The target is a DUF6966 domain-containing protein from Enterobacterales.

Target sequence: MKEEIKKLMMKIIVLLAESDEALWVNRFEWLNYCIDTHYDDALYEIKQLFGSANSFNDLILHRNGYMLKKENDELSSLQDELYSLLKKEIANRNAICGKNDI

Starting minibinder: SQQRLELALLIIKKQIKRLAFQLGDDALVEGIQRIAREVGSFEQLRARVKALKAEFAASDDPISPEHRRRRLETVDEILAAIDQFHAGYVRNQ

Every structure and effect described here comes from computational prediction rather than measurement.

## Candidate 1

With p.Lys14Ser + p.Gln22Leu, predicted affinity is far lower than for the starting design, the current lead. In the binder's first helix, Lys14 hydrogen-bonds to the backbone of target Asn57 and Leu59, and Gln22 to that of target Gly51. Serine is much shorter than lysine, and leucine's side chain cannot hydrogen-bond. The candidate has no reliable pose, and either mutation could be responsible.

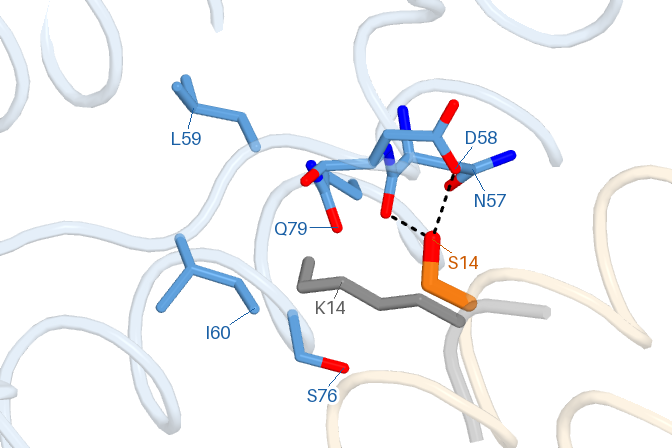
The site of p.Lys14Ser near target Asn57, Asp58, Leu59 and Ile60, with the old side chain gray, the new one orange and target residues blue. Dashes in these pictures mark polar contacts in a single prediction; the description keeps to bonds found in a majority of the models.

## Candidate 2

The mutation p.Glu6Trp is expected to reduce affinity. Binder Glu6, in the first helix, rests against target Lys69. Tryptophan also reaches target Met67 and Asn72 and hydrogen-bonds to Asp73, but binder Leu7 loses target Ile60 and binder Leu10 loses target Met67. The bulky ring may disturb its neighbours' hydrophobic packing.

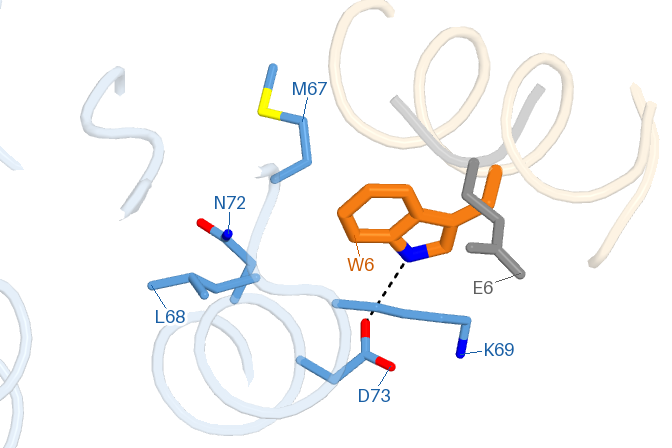
p.Glu6Trp beside target Met67, Lys69, Asn72 and Asp73.

## Candidate 3

Predicted affinity is lower with p.Asp26Ser. In the binder's second helix, Asp26 forms a salt bridge with target Lys87. The uncharged serine only grazes that lysine, and the lost pairing probably explains the decline.

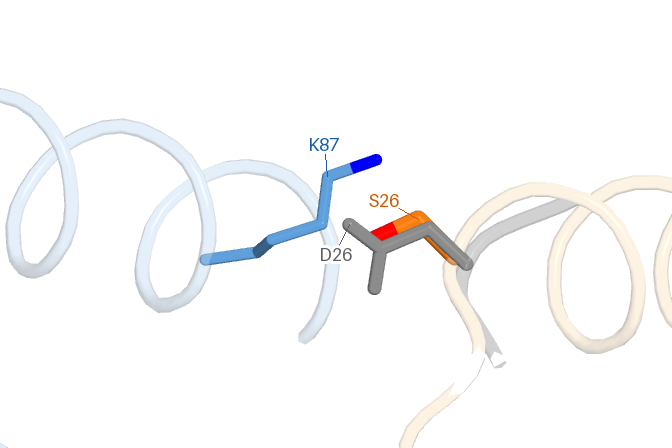
p.Asp26Ser near target Lys87.

## Candidate 4

At the same position, p.Asp26Asn is expected to reduce affinity. Asparagine hydrogen-bonds to target Lys87, and binder Ile11 gains packing against target Ile60. Since asparagine is about the size of aspartate, this result and the serine one suggest that the negative charge is what matters.

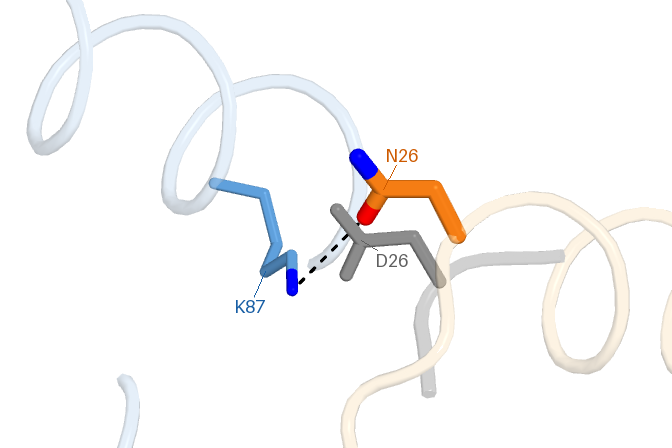
p.Asp26Asn near target Lys87.

## Candidate 5

The pair p.Leu10Val + p.Gln33Ala lowers predicted affinity sharply. Binder Leu10, in the first helix, sits against target Ile60, Met67 and Asn72, while binder Gln33, in the second, lies against target Asp80. Both replacements are smaller and could leave gaps, but no dependable pose emerges and their effects cannot be separated.

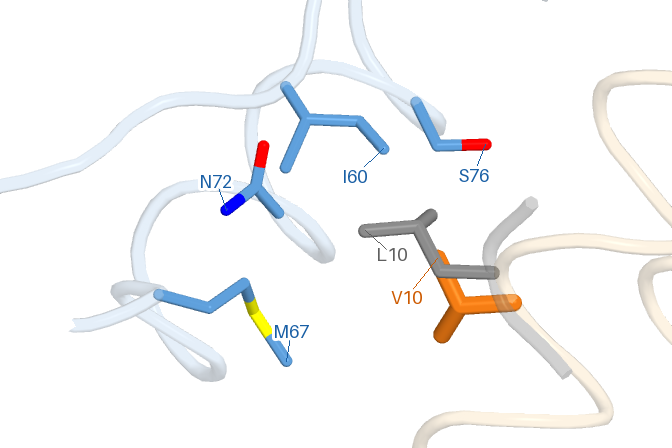
The site of p.Leu10Val with target Ile60, Met67 and Asn72.

## Candidate 6

Together, p.Leu7Trp + p.Ile11Ala are expected to enhance affinity, and this candidate becomes the current lead. Both lie in the binder's first helix. Leu7 packs against target Ile60 and Met67, and tryptophan keeps both while extending to target His62. Binder position 11 only brushes target Ile60, before and after.

Further along, binder Lys14 gains packing on target Leu59 and a hydrogen bond to Gln79, and binder Gln22 settles against target Gly51. The broad ring plausibly covers more of the target's loop, and alanine may make room for it, but neither mutation is tested alone.

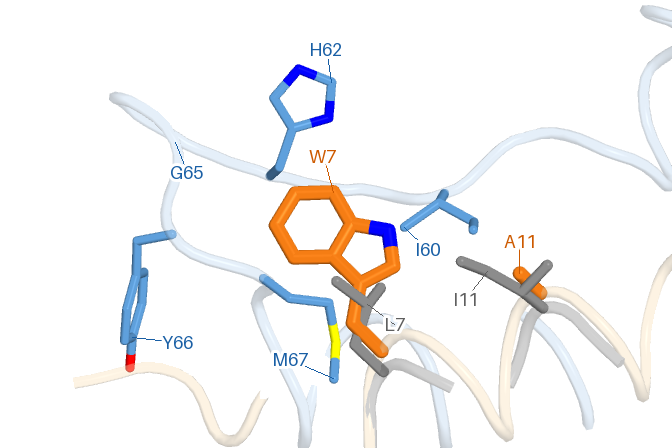
p.Leu7Trp + p.Ile11Ala beside target Ile60, His62 and Met67.

## Candidate 7

For p.Arg18Leu, predicted affinity is much lower than for the current lead. Arg18, in the binder's first helix, lies along target Gly51 and Ala53 and forms a salt bridge with Asp58. Leucine keeps only the Gly51 contact. Binder Gln22 also loses its hold on target Gly51, and binder Lys14 its hydrogen bond to target Gln79. Arginine's reach and charge appear to secure the surrounding contacts too.

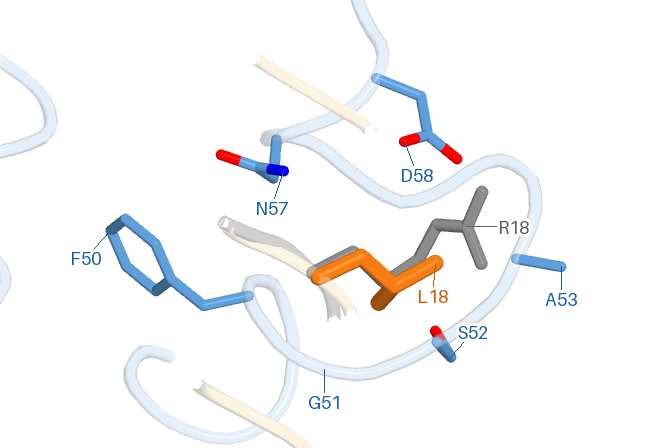
p.Arg18Leu with target Gly51, Ala53 and Asp58.

## Candidate 8

Predicted affinity is essentially unchanged by p.Gln2Ile. At the start of the binder's first helix, neither residue makes a lasting contact with the target, so the added hydrophobic surface has no evident partner. Gln2 stays.

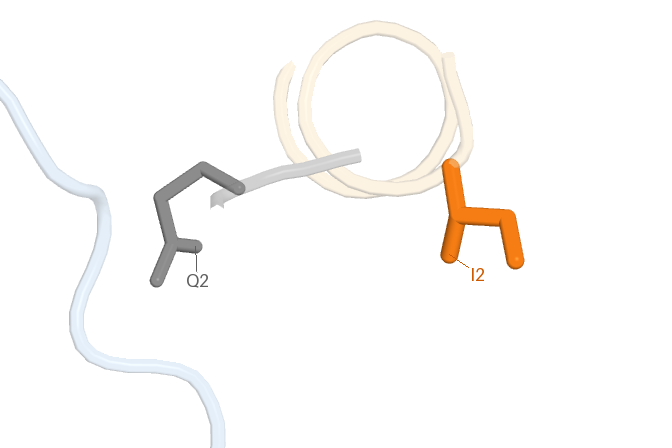
p.Gln2Ile, with the old binder laid onto the new pose and no target residue close enough to draw.

## Candidate 9

With p.Phe21Arg, predicted affinity is higher, making this the current lead. Phe21, in the binder's first helix, packs against target Phe50, Asn57 and Tyr83. Arginine retains both aromatic partners, hydrogen-bonds to target Asn57 and forms a salt bridge with target Asp80. Binder Gly24 gains a backbone hydrogen bond to target Lys87, although binder Lys14 loses its bond to the backbone of target Asn57.

The site has an aromatic wall and a polar, acidic rim. Arginine probably suits it because its long stem and flat tip can lie against rings while also supplying charge.

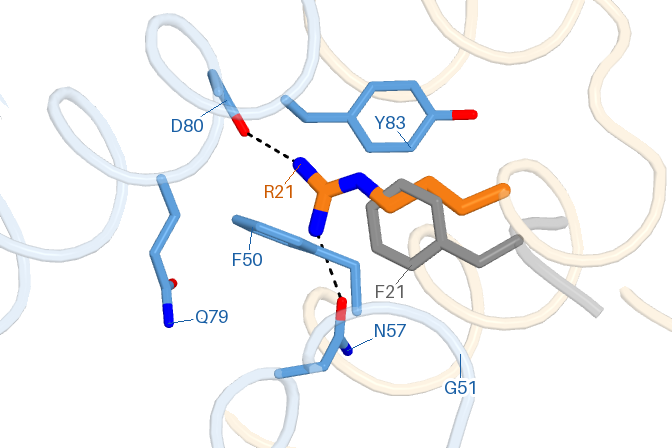
p.Phe21Arg among target Phe50, Asn57, Asp80 and Tyr83.

## Candidate 10

Combining p.Glu6Asp + p.Lys14Glu is expected to reduce affinity greatly. Binder Asp6 packs against target Met67 and Lys69, which Glu6 only skims in the current lead. Binder Glu14 hydrogen-bonds to target Asn57 and Ser76 but gives up lysine's contacts with Asp58, Leu59, Ile60 and Gln79. Binder Arg18 also leaves target Ala53. Reversing the charge beside an aspartate and backbone carbonyls is the likelier cause, though it is not isolated.

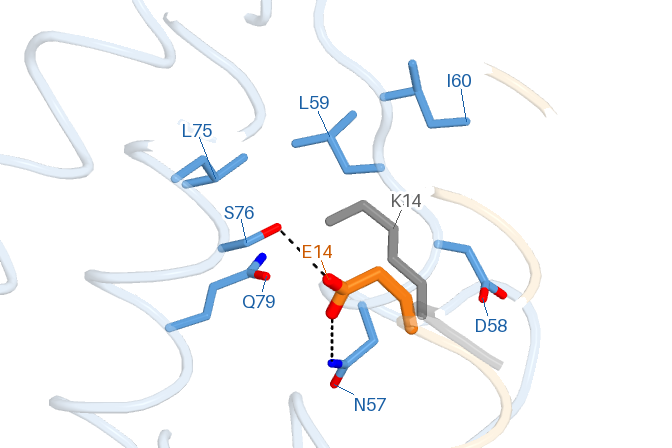
p.Lys14Glu with target Asn57, Asp58, Leu59, Ser76 and Gln79.

## Candidate 11

The mutation p.Gln33Glu leaves predicted affinity about the same. Binder Glu33 lies against target Asp80 as glutamine does, now bringing like charges together. The contacts do not explain why this is tolerated, though binder Lys17, Arg21 and Arg37, all paired with that aspartate, may offset the repulsion. Gln33 is kept.

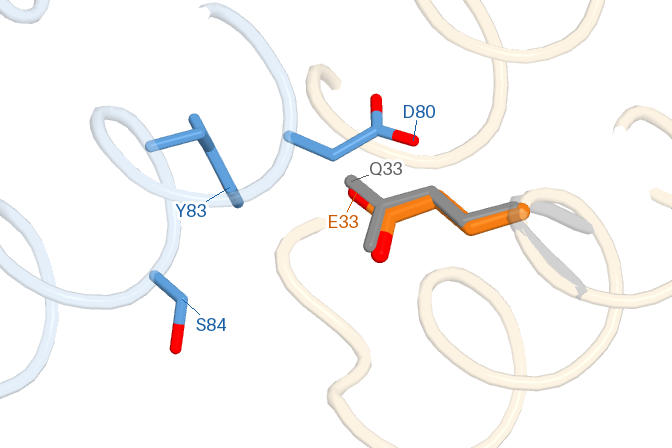
p.Gln33Glu near target Asp80 and Tyr83.

## Candidate 12

Predicted affinity falls with p.Gln33Arg. Arginine touches target Asp80 without forming a salt bridge, and binder Arg37 loses its own bridge to that residue. Binder Val29 also parts from target Tyr83, and binder Lys14 no longer packs on target Leu59. Another long, positive side chain may crowd an aspartate that already has partners.

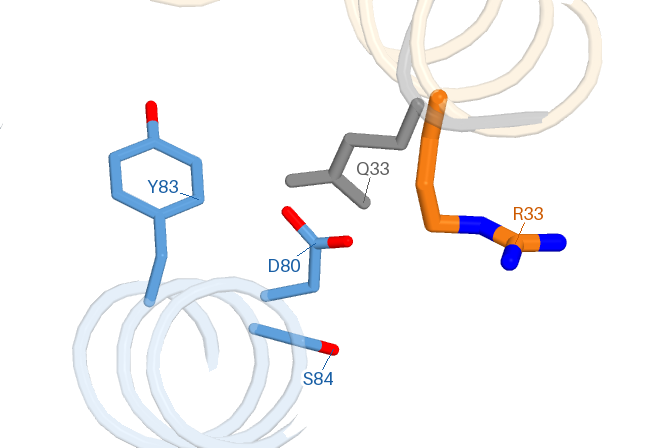
p.Gln33Arg near target Asp80 and Tyr83.

## Candidate 13

No appreciable change in affinity is predicted for p.Asp25Ser, and it is not carried forward. In the loop between the binder's first and second helices, either residue makes only glancing contact with target Lys87. Unlike neighbouring Asp26, Asp25 has no salt bridge to lose.

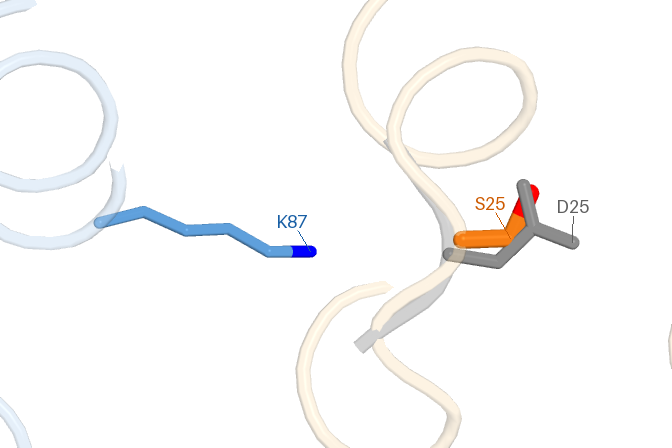
p.Asp25Ser near target Lys87.

## Candidate 14

With p.Leu10Lys, predicted affinity drops steeply. Binder Lys10 keeps leucine's contacts with target Ile60, Met67 and Asn72, and adds a salt bridge to Asp73 and a hydrogen bond to Ser76. The contacts alone do not explain the result. Drawing a charged side chain out of water onto a largely hydrophobic patch may cost more than the new bonds return.

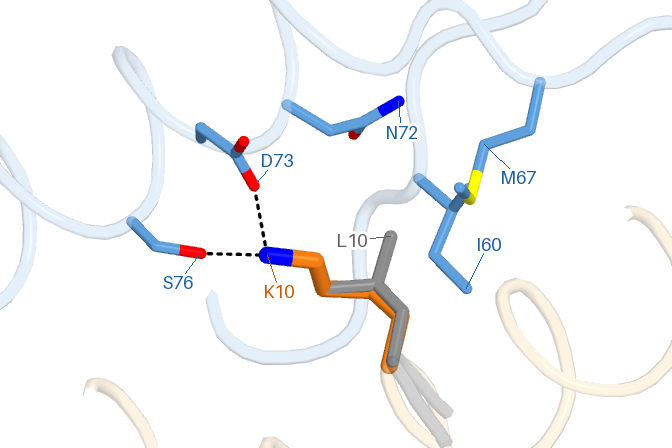
p.Leu10Lys with target Ile60, Met67, Asn72, Asp73 and Ser76.

## Candidate 15

The pair p.Lys14His + p.Gln33Lys is expected to reduce affinity substantially. Binder His14 hydrogen-bonds to the target backbone at Asn57 and Leu59, but lacks lysine's packing on Leu59 and its bond to Gln79. Binder Lys33 touches target Asp80 while, as with Arg33, binder Val29 loses target Tyr83 and binder Arg37 loses its salt bridge. That repetition suggests positive charge at position 33 contributes, though the shorter histidine may as well.

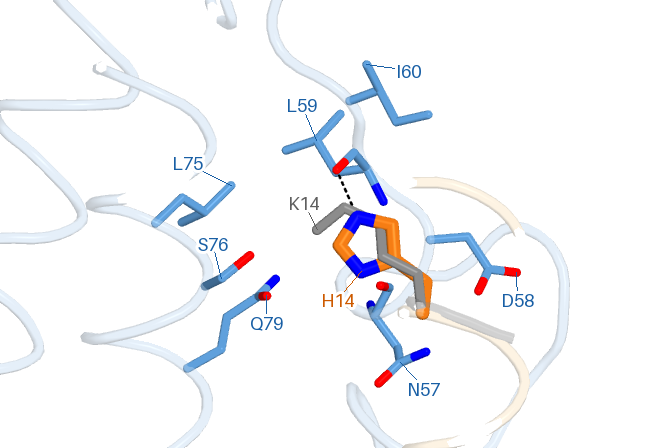
p.Lys14His with target Asn57, Leu59, Ile60 and Gln79.

## Candidate 16

Predicted affinity is far lower for p.Lys17His + p.Arg21Phe. Both original residues project from the binder's first helix to form salt bridges with target Asp80, and neither phenylalanine nor the usually neutral histidine can readily replace that charge. No trustworthy pose results. Earlier leads dock with Phe21, which casts suspicion on losing Lys17 as well, but that mutation is never tested alone.

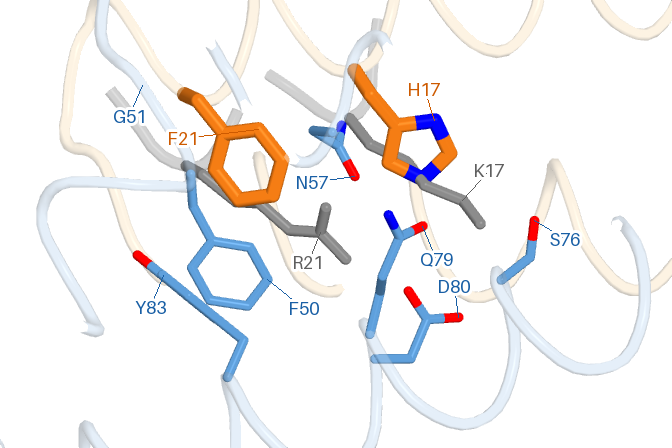
The sites of p.Lys17His + p.Arg21Phe with target Phe50, Asn57, Asp80 and Tyr83.

## Candidate 17

A large loss of affinity is predicted for p.Glu6Leu + p.Arg21Glu. Binder Glu6 has only marginal contact with target Met67 and Lys69, whereas binder Arg21 is closely engaged. Glutamate there would face target Asp80 with a like charge, a plausible cause, but the pose is uncertain and Leu6 cannot be excluded.

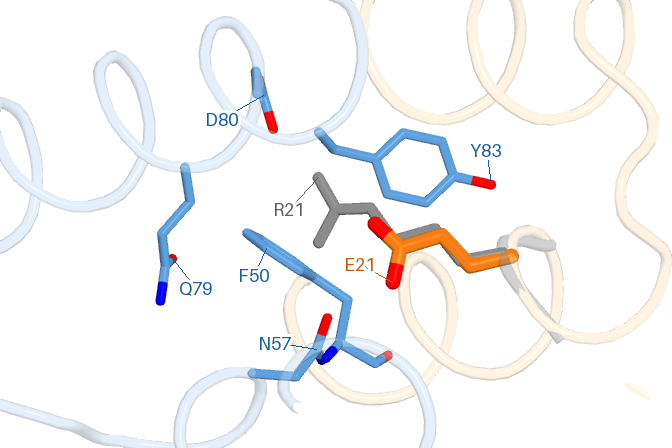
p.Arg21Glu laid onto the earlier design's pose, near target Phe50, Asn57, Asp80 and Tyr83.

## Candidate 18

With p.Lys14Gln + p.Asp26Gln, predicted affinity is much lower. The binder loses Lys14's positive charge beside target Asp58 and Asp26's negative charge at target Lys87. Glutamine can hydrogen-bond but cannot form a salt bridge. The candidate finds no convincing pose, and both mutations may contribute.

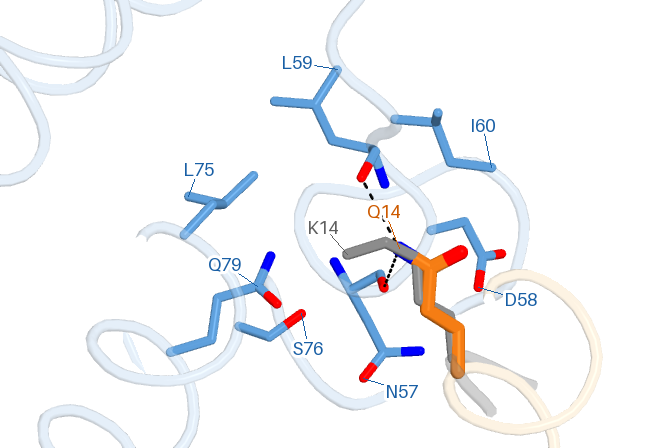
The site of p.Lys14Gln with target Asn57, Asp58, Leu59 and Gln79.

## Candidate 19

The combination p.Lys14Glu + p.Arg37Glu is expected to reduce affinity severely. In the current lead, binder Lys14 lies against target Asp58, and Arg37, in the binder's second helix, pairs with target Asp80. Each reversal would put an acid near another acid. Repulsion is a reasonable inference, though no reliable pose is available to show it.

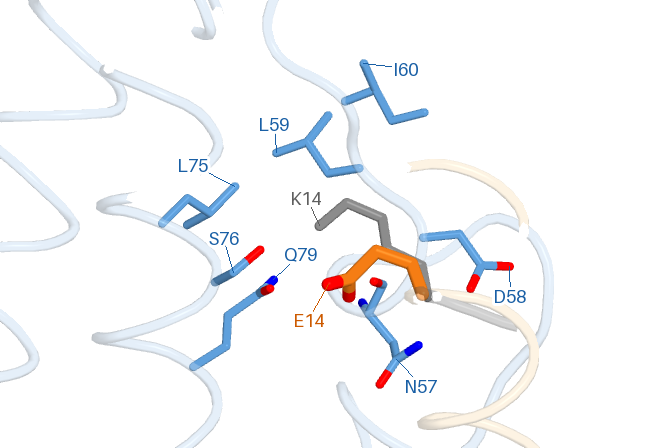
p.Lys14Glu laid onto the earlier design's pose, near target Asn57, Asp58, Leu59 and Gln79.

## What the predictions favor

The best design is candidate 9, carrying p.Leu7Trp + p.Ile11Ala + p.Phe21Arg. Its interface is modelled with confidence, and its predicted affinity is far higher than that of the starting design.

Final minibinder: SQQRLEWALLAIKKQIKRLARQLGDDALVEGIQRIAREVGSFEQLRARVKALKAEFAASDDPISPEHRRRRLETVDEILAAIDQFHAGYVRNQ

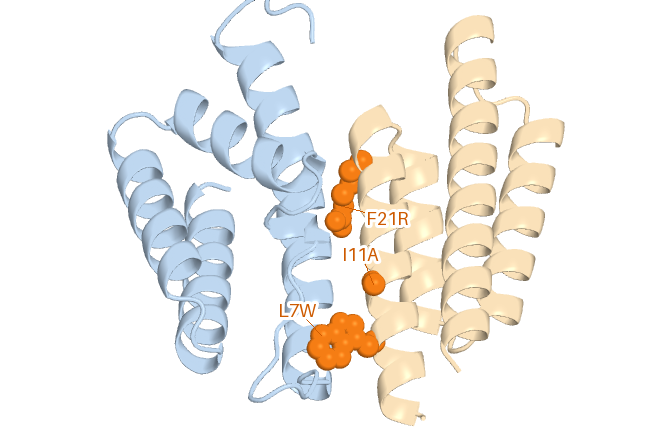
The final complex, with the target pale blue, the binder pale orange and side chains that differ from the start as orange spheres.

The predictions favor a binder whose first helix carries most of the interface. At one end, it covers target Ile60 and Met67 with hydrophobic side chains: Leu10, and Trp7 accompanied by a small Ala11. In the final model, Trp7 also reaches target His62 and Tyr66.

Further along, long, positive side chains are favored. Binder Lys14 engages target Asn57 through Ile60 and Gln79, and every candidate replacing it has far lower predicted affinity, although each carries a second mutation. Binder Arg18 pairs with target Asp58, beside Gln22's hydrogen bond to the backbone of target Gly51. Binder Arg21 lies against target Phe50 and Tyr83 while sharing target Asp80 with binder Lys17 and Arg37. The second helix also supplies Val29 against target Tyr83 and a negative Asp26 for target Lys87.

Binder positions 2 and 25 tolerate the mutations tried, and position 33 accepts glutamine or glutamate. The predictions argue against tryptophan at position 6, lysine at 10, leucine at 18, neutral residues at 26 and positive charge at 33. Less directly, they disfavor acids at 14, 21 and 37. Added contacts are not enough for higher predicted affinity: a side chain fares best when it matches the local chemistry and largely preserves its neighbours' interactions.